The target is a spore cortex-lytic protein from Bacillota: MAQTGSLIVRVFASRAQLPIQGATVLVAQRDDQGRYQLLSALITDESGLAGPVSLPAPDVALSQNPGSPLPFSSYSLVVEHPGYQVAIFQDLQIFSGVETTQSVPLMPLSIPESDSPRQQITQVTPQPL

The starting binder is a 125-residue nanobody: QVQLQESGGGLVQAGGSLRLSCTTSGFTFRLLGSSWFRQAPGEEREFVGEIDDRSGSTRYADSVKGRFTISRDNAKNTFYLQMNSLKTEDTAVYYCARRYVGRSGGIYLELEFPWGQGTQVTVSS

Predicted structure:
Amino acid sequence: MAQTGSLIVRVFASRAQLPIQGATVLVAQRDDQGRYQLLSALITDESGLAGPVSLPAPDVALSQNPGSPLPFSSYSLVVEHPGYQVAIFQDLQIFSGVETTQSVPLMPLSIPESDSPRQQITQVTPQPL
Amino acid sequence: QVQLQESGGGLVQAGGSLRLSCTTSGFTFRLLGSSWFRQAPGEEREFVGEIDDRSGSTRYADSVKGRFTISRDNAKNTFYLQMNSLKTEDTAVYYCARRYVGRSGGIYLELEFPWGQGTQVTVSS
């Protein structure tokens, strides 16, 4: 039986810890061919929150059996807002029946005329079960 | 809610022309790759052509070369398929496809948009 977990994304300015309204949050998942499929696009509200969004995740009963597939589904996030470096989060784990809140600090573009990359990469560390 | 919206389909006589539009609703996105596909009844979805949003370079399937042209309007987040000299074999549901393309820290990321419902093109003899 297909199950879901939910995701809330909290976006804020890294230094001031102030919420960022109007940030774009893209939720994607890697397919069997290694391509990323866009599942949802969200905009943060005045509290810097986007979601909740329901995402497929393995059935809890099946994920608890020995030899079962992993107990979560992996997703990626892309978060962007004018004036900030793009944030990319890979391997975000979503568990059935669990609401996950992912905090996303955005770093300001350090130089307005900079040619530096506008994205950052954060690998979400898997938690032991 | 990200959706691709195809429009401009309809019934046209062989030899005629139509212009299809693809618009992305809800958001402005950078670095999109843009392409057209079509699917006739009982067949698999086939590639028609694409435009590289960055360079403006185009390429087309052999079956449509010289008859179809892809163009874009960067200001409107819209791209087009101009279909000329239409044949009955061009009858199909036409779908646009777009990608968000970004790069960060040595990672090249392409996110594919979900398919729209398509627009029906019917070419009568």
């Amino acid at each position: 039986m297909a199950q879901t977990g939910s995701l809330i994304v909290r976006v804020f300015a890294s230094r001031a810890q102030l919420p960022i309204q109007g940030a774009t949050v893209l939720v994607a998942q890697r397919d069997d061919q290694g391509r990323y499929q866009l599942l949802s696009a969200l905009i943060t509200d005045e509290s810097g929150l986007a979601g909740p969004v329901s995402l497929p995740a393995p059935d809890v009963a099946l994920s608890q059996n020995p030899g079962s597939p992993l107990p979560f589904s992996s997703y990626s996030l892309v978060v962007e807002h004018p004036g900030y470096q793009v944030a990319i989060f890979q391997d975000l784990q979503i568990f059935s029946g669990v609401e996950t809140t992912q905090s996303v600090p955005l770093m300001p573009l350090s130089i307005p005329e900079s040619d530096s990359p506008r994205q950052q990469i954060t690998q979400v560390t898997p938690q032991p079960l | 809610q990200v959706q691709l919206q195809e429009s401009g389909g309809g019934l046209v006589q062989a030899g005629g022309s139509l212009r299809l539009s693809c618009t992305t609703s809800g958001f402005t996105f950078r670095l999109l790759g843009s392409s057209w596909f079509r699917q006739a009844p009982g067949e698999e979805r086939e590639f028609v052509g694409e435009i590289d949003d960055r360079s403006g370079s185009t390429r087309y399937a052999d079956s449509v070369k010289g008859r179809f042209t892809i163009s874009r309007d960067n200001a409107k987040n819209t791209f087009y398929l101009q279909m000329n000299s239409l044949k009955t074999e061009d009858t199909a549901v036409y779908y646009c496809a777009r990608r968000y393309v970004g790069r960060s820290g040595g990672i090249y990321l392409e996110l594919e948009f979900p398919w729209g419902q398509g627009t029906q093109v019917t070419v009568s003899s």

The site lies mostly on the target's strands, where L26, A28, Y36, L38, V78 and I88 offer a largely hydrophobic surface to the binder's CDR3 loop. The binder's CDR1 rests alongside, on target T24, L26, A41 and I43. Numbering is sequential along each chain and follows no antibody scheme.

All structures and changes in binding described here are computed predictions, not measurements. Each mutant is compared with its parent, the best design up to that point.

## Mutant R99Y

Problem: Is R99Y predicted to bind the target worse than the parent?

Solution: Yes, worse. Binder R99, in CDR3, has no steady target contact, yet with tyrosine there the binder cannot be placed reliably. No lost contact explains this, though arginine may support the loop's shape.

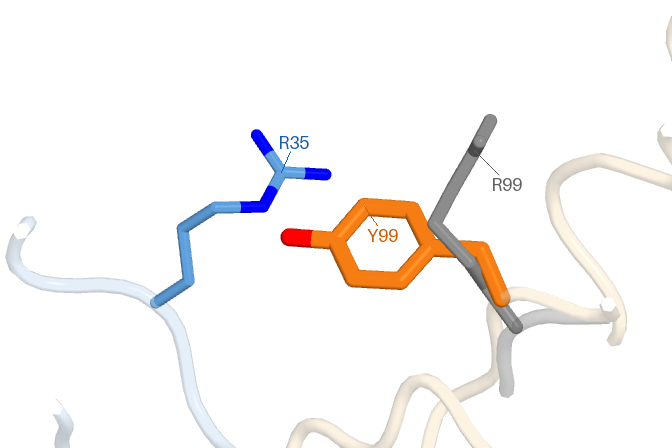
R99Y laid onto the parent's pose, with the old side chain gray, the new one orange and target R35 blue. Throughout, dashed lines are the polar contacts of just the one model drawn; some don't hold up in repeat predictions, and the text doesn't count them.

## Mutant S104P

Problem: Should we expect S104P to bind more tightly or more loosely than the parent?

Solution: More loosely. In CDR3, S104 lies against target Q119 and hydrogen-bonds to it through the backbone, while the mutant's pose is uncertain. Proline restricts the backbone and lacks both an amide hydrogen and a hydroxyl, any of which could matter.

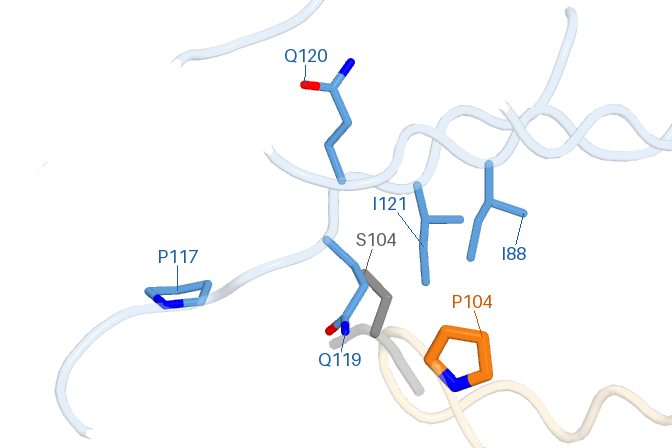
S104P with target I88, P117, Q119, Q120 and I121.

## Mutant G102R

Problem: Can G102R out-bind the parent in the model?

Solution: No, it falls short. G102 of CDR3 only grazes target Q119, and the arginine mutant finds no dependable placement. The loop may need glycine's small size or its freedom to bend.

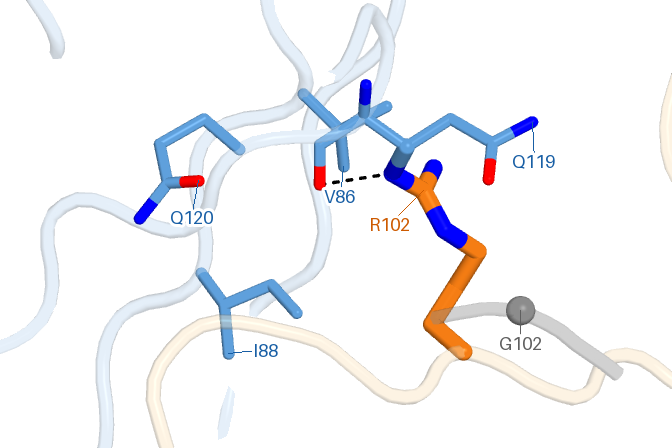
G102R with target V86, I88, Q119 and Q120.

## Mutant F113Y

Problem: Does F113Y weaken predicted binding?

Solution: Yes, it does. CDR3's F113 rests on target L38, and with tyrosine the binding arrangement becomes unclear. The only addition is a hydroxyl, which suggests that a polar group is unwelcome at this hydrophobic contact.

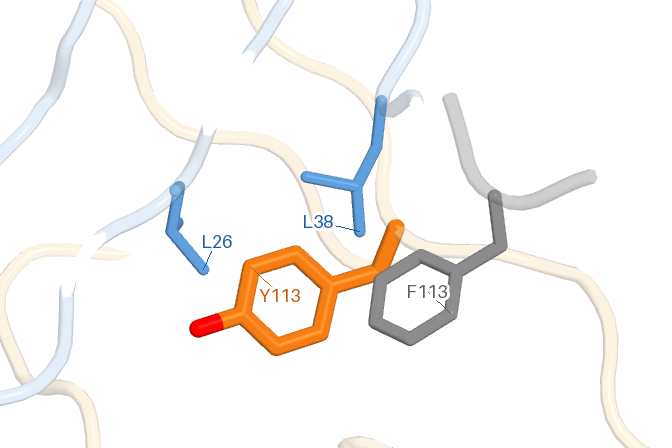
F113Y with target L26 and L38.

## Mutant E110A

Problem: Is the computed hold of E110A tighter or looser than the parent's?

Solution: Looser. E110, in CDR3, just brushes target Y36, but trimming it to alanine leaves no trustworthy pose. So faint a contact does not account for the loss.

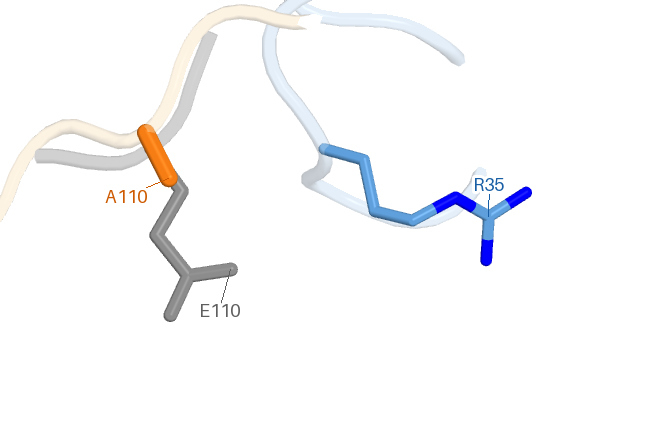
E110A with target R35.

## Mutant P114F

Problem: Can P114F beat the parent's predicted affinity?

Solution: No, it does worse. P114 closes CDR3 and lightly touches target L38, whereas the mutant's position on the target is unresolved. Proline's rigidity may hold the base of the loop in a way that a bulky phenylalanine cannot.

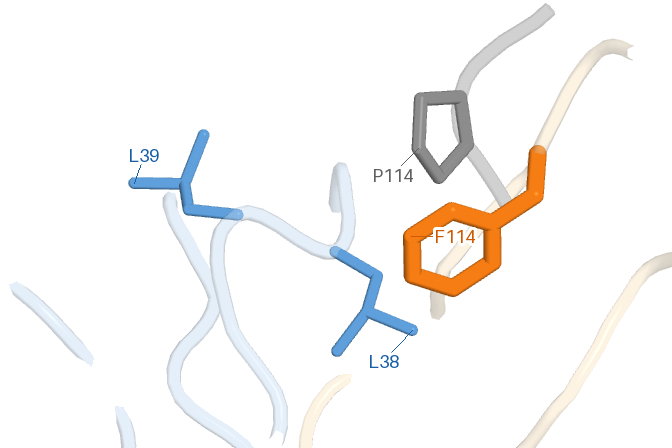
P114F laid onto the parent's pose, with target L38 and L39.

## Mutant L31N

Problem: Is L31N expected to bind worse than the parent?

Solution: No, better. L31, in CDR1, makes no lasting target contact, while asparagine just reaches target E80. A polar amide may suit the neighbourhood of that acid better than leucine, though the contact is too slight to be a full explanation. L31N is carried forward.

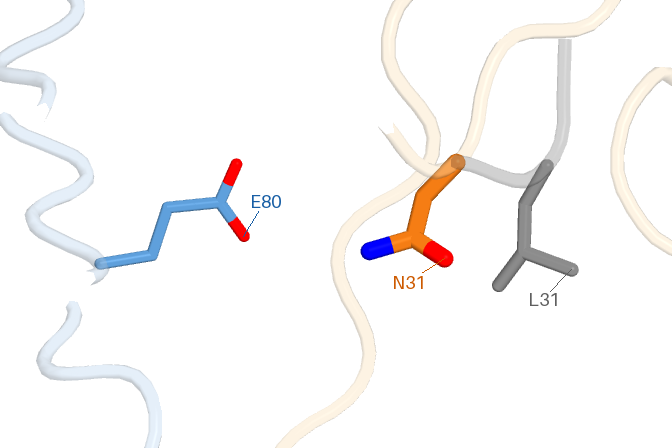
L31N with target E80.

## Mutant S104M

Problem: Does the model have S104M binding more tightly or more loosely?

Solution: Far more loosely. In this parent, binder S104 hydrogen-bonds to the backbone of target V86 and sits against I88. Methionine has no hydroxyl and yields no reliable pose. Together with the proline result, this suggests that the position favors a small polar residue.

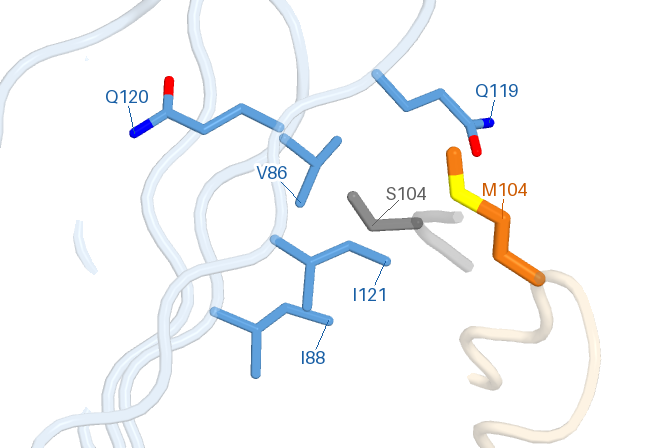
S104M laid onto the parent's pose, with target V86, I88 and Q119 to I121.

## Mutant L111I

Problem: Is L111I predicted to out-bind the parent?

Solution: Yes, it is. L111 of CDR3 nestles among target L26, A28, Y36, L38 and V78. Isoleucine keeps all but Y36, and the binder's framework residue V2 also loses target A41. With no contact added, the gain may come from shape: isoleucine branches nearer the backbone and could fit this hydrophobic patch more neatly. L111I joins the parent.

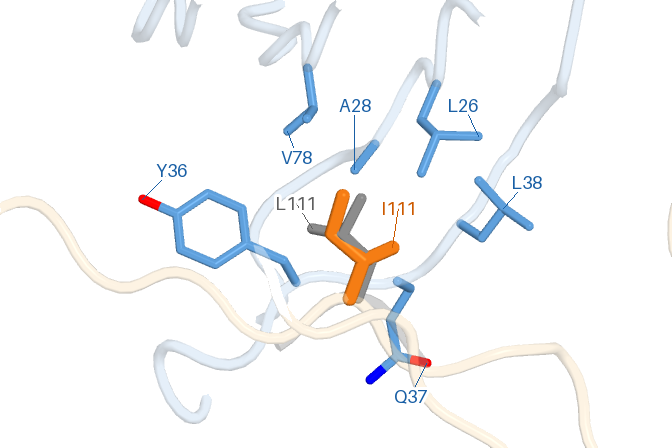
L111I with target L26, A28, Y36, Q37, L38 and V78.

## Mutant F113R

Problem: Will F113R bind worse in the model?

Solution: Yes, far worse. Binder F113 leans on target L38, and with a charged arginine there no convincing complex emerges. As with tyrosine, the likely trouble is polarity where the target presents hydrocarbon.

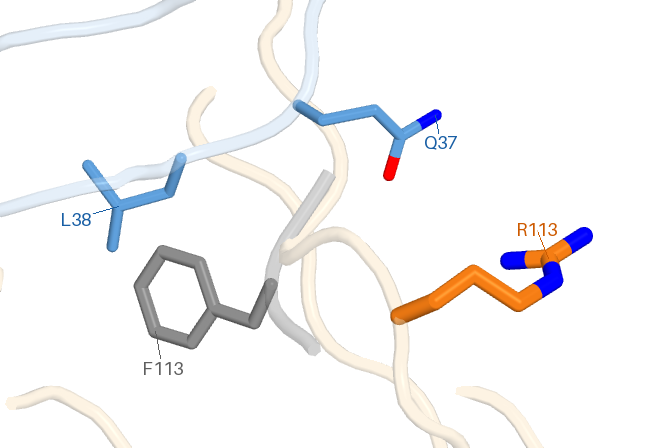
F113R laid onto the parent's pose, with target Q37 and L38.

## Mutant E112Y

Problem: Does E112Y tighten or loosen predicted binding?

Solution: It loosens it greatly. CDR3's E112 forms backbone-to-backbone hydrogen bonds with target Y36 and L38, hydrogen-bonds to Q37 and lies against R35. Tyrosine keeps none of this and merely skims target Q123 as the binder shifts.

Binder I111 loses target A28 and L38, and binder L109 trades target Y36 for Q90. New contacts, from binder F27 to target T24 and binder R30 to target P82, apparently cannot make up for the lost pairing along the strand.

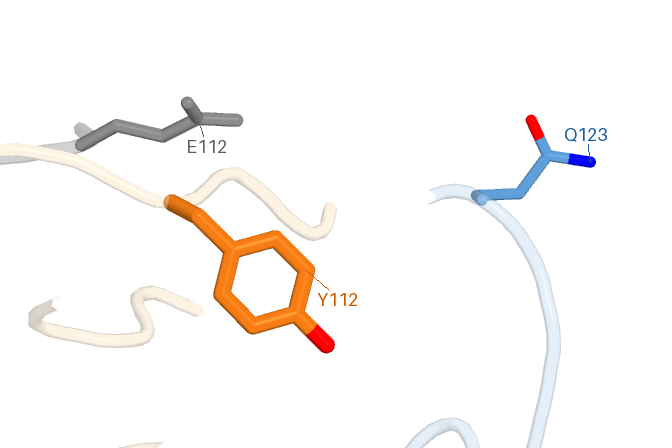
E112Y with target Q123, the parent laid onto the mutant's pose.

## Mutant G105S

Problem: Can G105S surpass the parent in computed binding?

Solution: No, it ties. G105, in CDR3, has only glancing contact with target Q120 and T122, and serine has no steady partner. Those touches seem to contribute little. The parent keeps glycine.

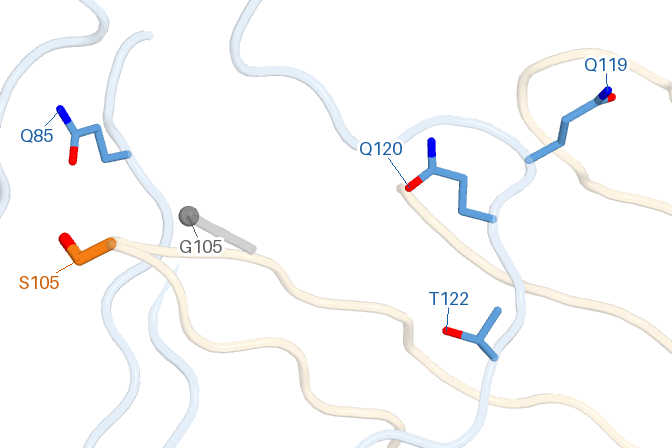
G105S with target Q85, Q119, Q120 and T122.

## Mutant I111M

Problem: Is I111M predicted to be a weaker binder than the parent?

Solution: Yes, far weaker. Like binder I111, methionine reaches target L26, A28 and V78, but it gains Y36 and gives up L38. Leucine, isoleucine and methionine are all hydrophobic and similar in size, so their ranking probably reflects shape, with the flexible, unbranched chain fitting least well.

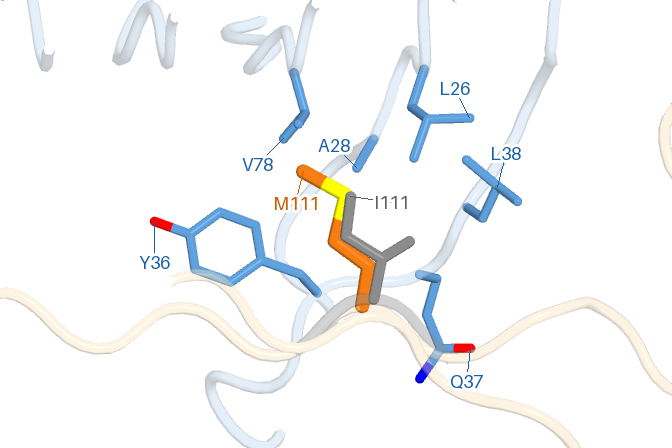
I111M with target L26, A28, Y36, Q37, L38 and V78.

## Mutant F27L

Problem: Would F27L be expected to hold the target more tightly or more loosely?

Solution: Neither; it does about as well. CDR1's F27 covers target A41, L42 and I43, and leucine retains A41 and I43. Elsewhere, binder V2 regains target A41 and binder E112 slips off target R35. A smaller hydrophobic residue seems adequate, but the parent keeps F27.

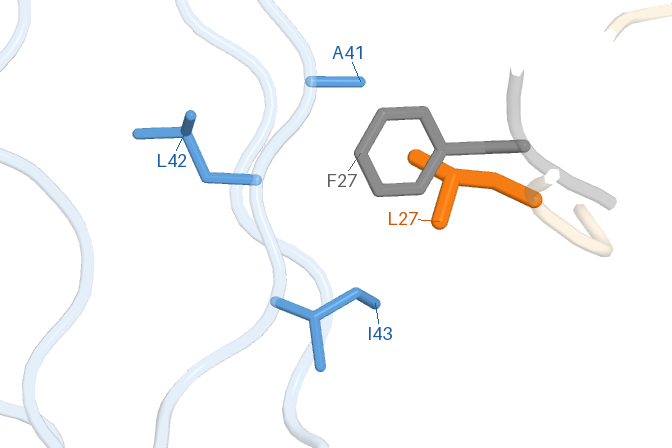
F27L with target A41, L42 and I43.

## Mutant E112I

Problem: Can E112I improve on the parent's modelled binding?

Solution: No, it falls far short. Isoleucine preserves the backbone bonds to target Y36 and L38 and the contact with R35, and binder V2 picks up target A41. However, the hydrogen bond to target Q37 disappears. Read with E112Y, this suggests that glutamate's side chain matters beyond the backbone pairing, perhaps through that bond and its negative charge near target R35.

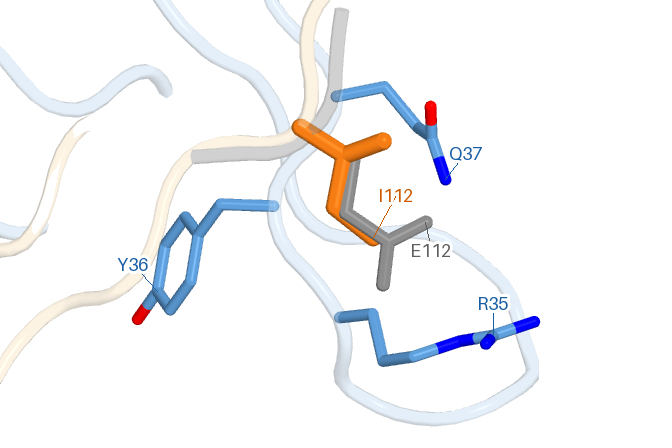
E112I with target R35, Y36 and Q37.

## Mutant Y100W

Problem: Is Y100W going to lower predicted affinity?

Solution: No, it raises it. Y100, in CDR3, presses on target L26 and V78 and hydrogen-bonds to E80. Tryptophan keeps these interactions and extends the packing to target E80, V86 and I88. Its larger ring system probably buries more hydrophobic surface while still offering a hydrogen-bond donor. Y100W is carried forward.

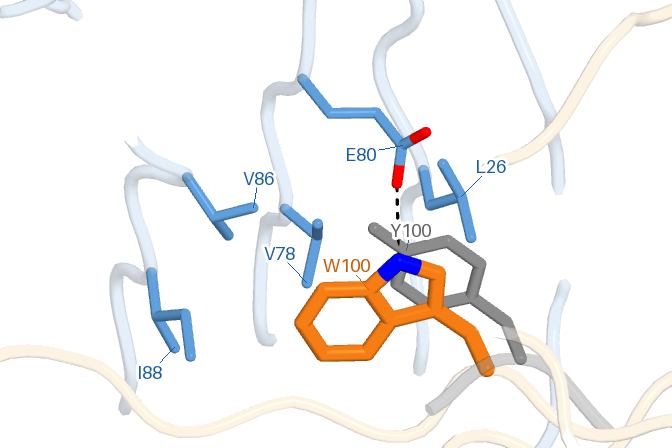
Y100W with target L26, V78, E80, V86 and I88.

## Mutant F27Y

Problem: Is F27Y computed to bind more tightly or more loosely than the parent?

Solution: Neither; the two are about level. Tyrosine covers target A41, L42 and I43 as binder F27 does, and adds a hydrogen bond to the backbone of A41. That bond may only repay the cost of taking the hydroxyl out of water. F27 stays.

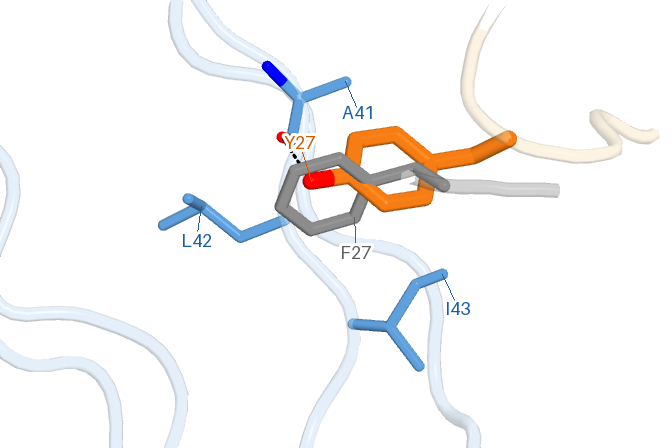
F27Y with target A41, L42 and I43.

## Mutant R103Y

Problem: Can R103Y out-bind the parent in the prediction?

Solution: No, it comes out about even. By this stage R103, in CDR3, has no persistent target contact, and tyrosine makes none either, which may be why the swap matters so little. The parent is unchanged.

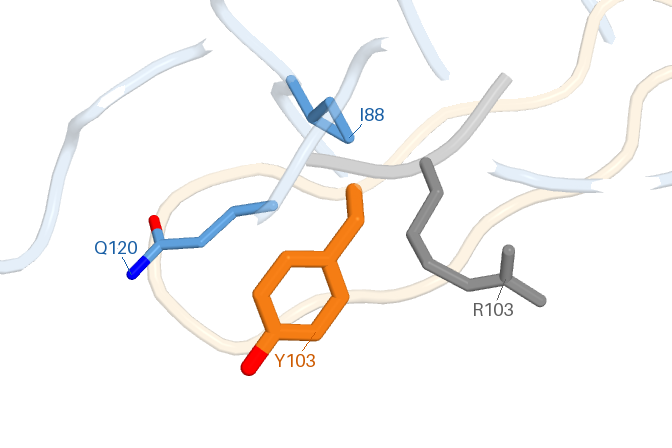
R103Y with target I88 and Q120.

## What the target wants

The best design carries L31N+Y100W+L111I and is predicted to bind far better than the start, with a confidently modelled interface.

Its sequence is: QVQLQESGGGLVQAGGSLRLSCTTSGFTFRNLGSSWFRQAPGEEREFVGEIDDRSGSTRYADSVKGRFTISRDNAKNTFYLQMNSLKTEDTAVYYCARRWVGRSGGIYLEIEFPWGQGTQVTVSS

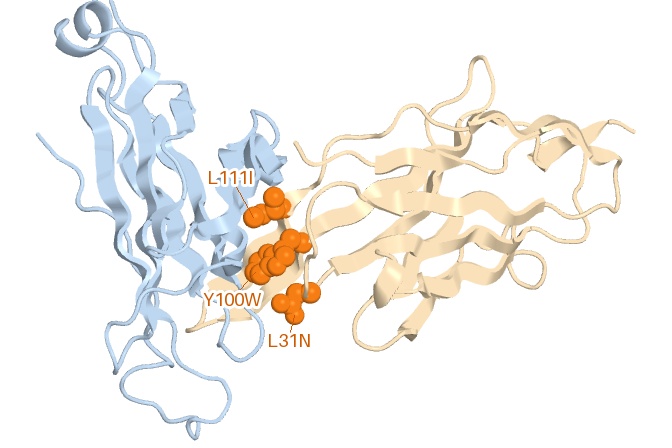
The whole final complex, with the target pale blue, the binder pale orange and the side chains of L31N+Y100W+L111I as orange spheres.

The predictions favor a binder whose CDR3 covers the target's hydrophobic strands with well-fitted side chains. Binder position 100 does best with tryptophan, which spans target L26, V78, V86 and I88 while hydrogen-bonding to E80. Binder position 111 prefers isoleucine to leucine or methionine against target A28, L38 and V78, and position 113 prefers nonpolar phenylalanine on target L38. Between them, binder E112 pairs with the target's backbone and hydrogen-bonds to its Q37. Binder L109, which is never varied, adds packing on target Y36 and I88.

In CDR1, position 27 accepts phenylalanine, leucine or tyrosine over target A41 and I43, the unvaried F29 covers target T24, L26 and A41, and position 31 favors asparagine over leucine.

The predictions argue against polar groups at binder position 113, a flexible chain at 111, and hydrophobic or aromatic replacements for E112 or S104. They also favor keeping binder R99, G102, E110 and P114, where the mutations tried weaken predicted binding even though these residues start with little or no target contact.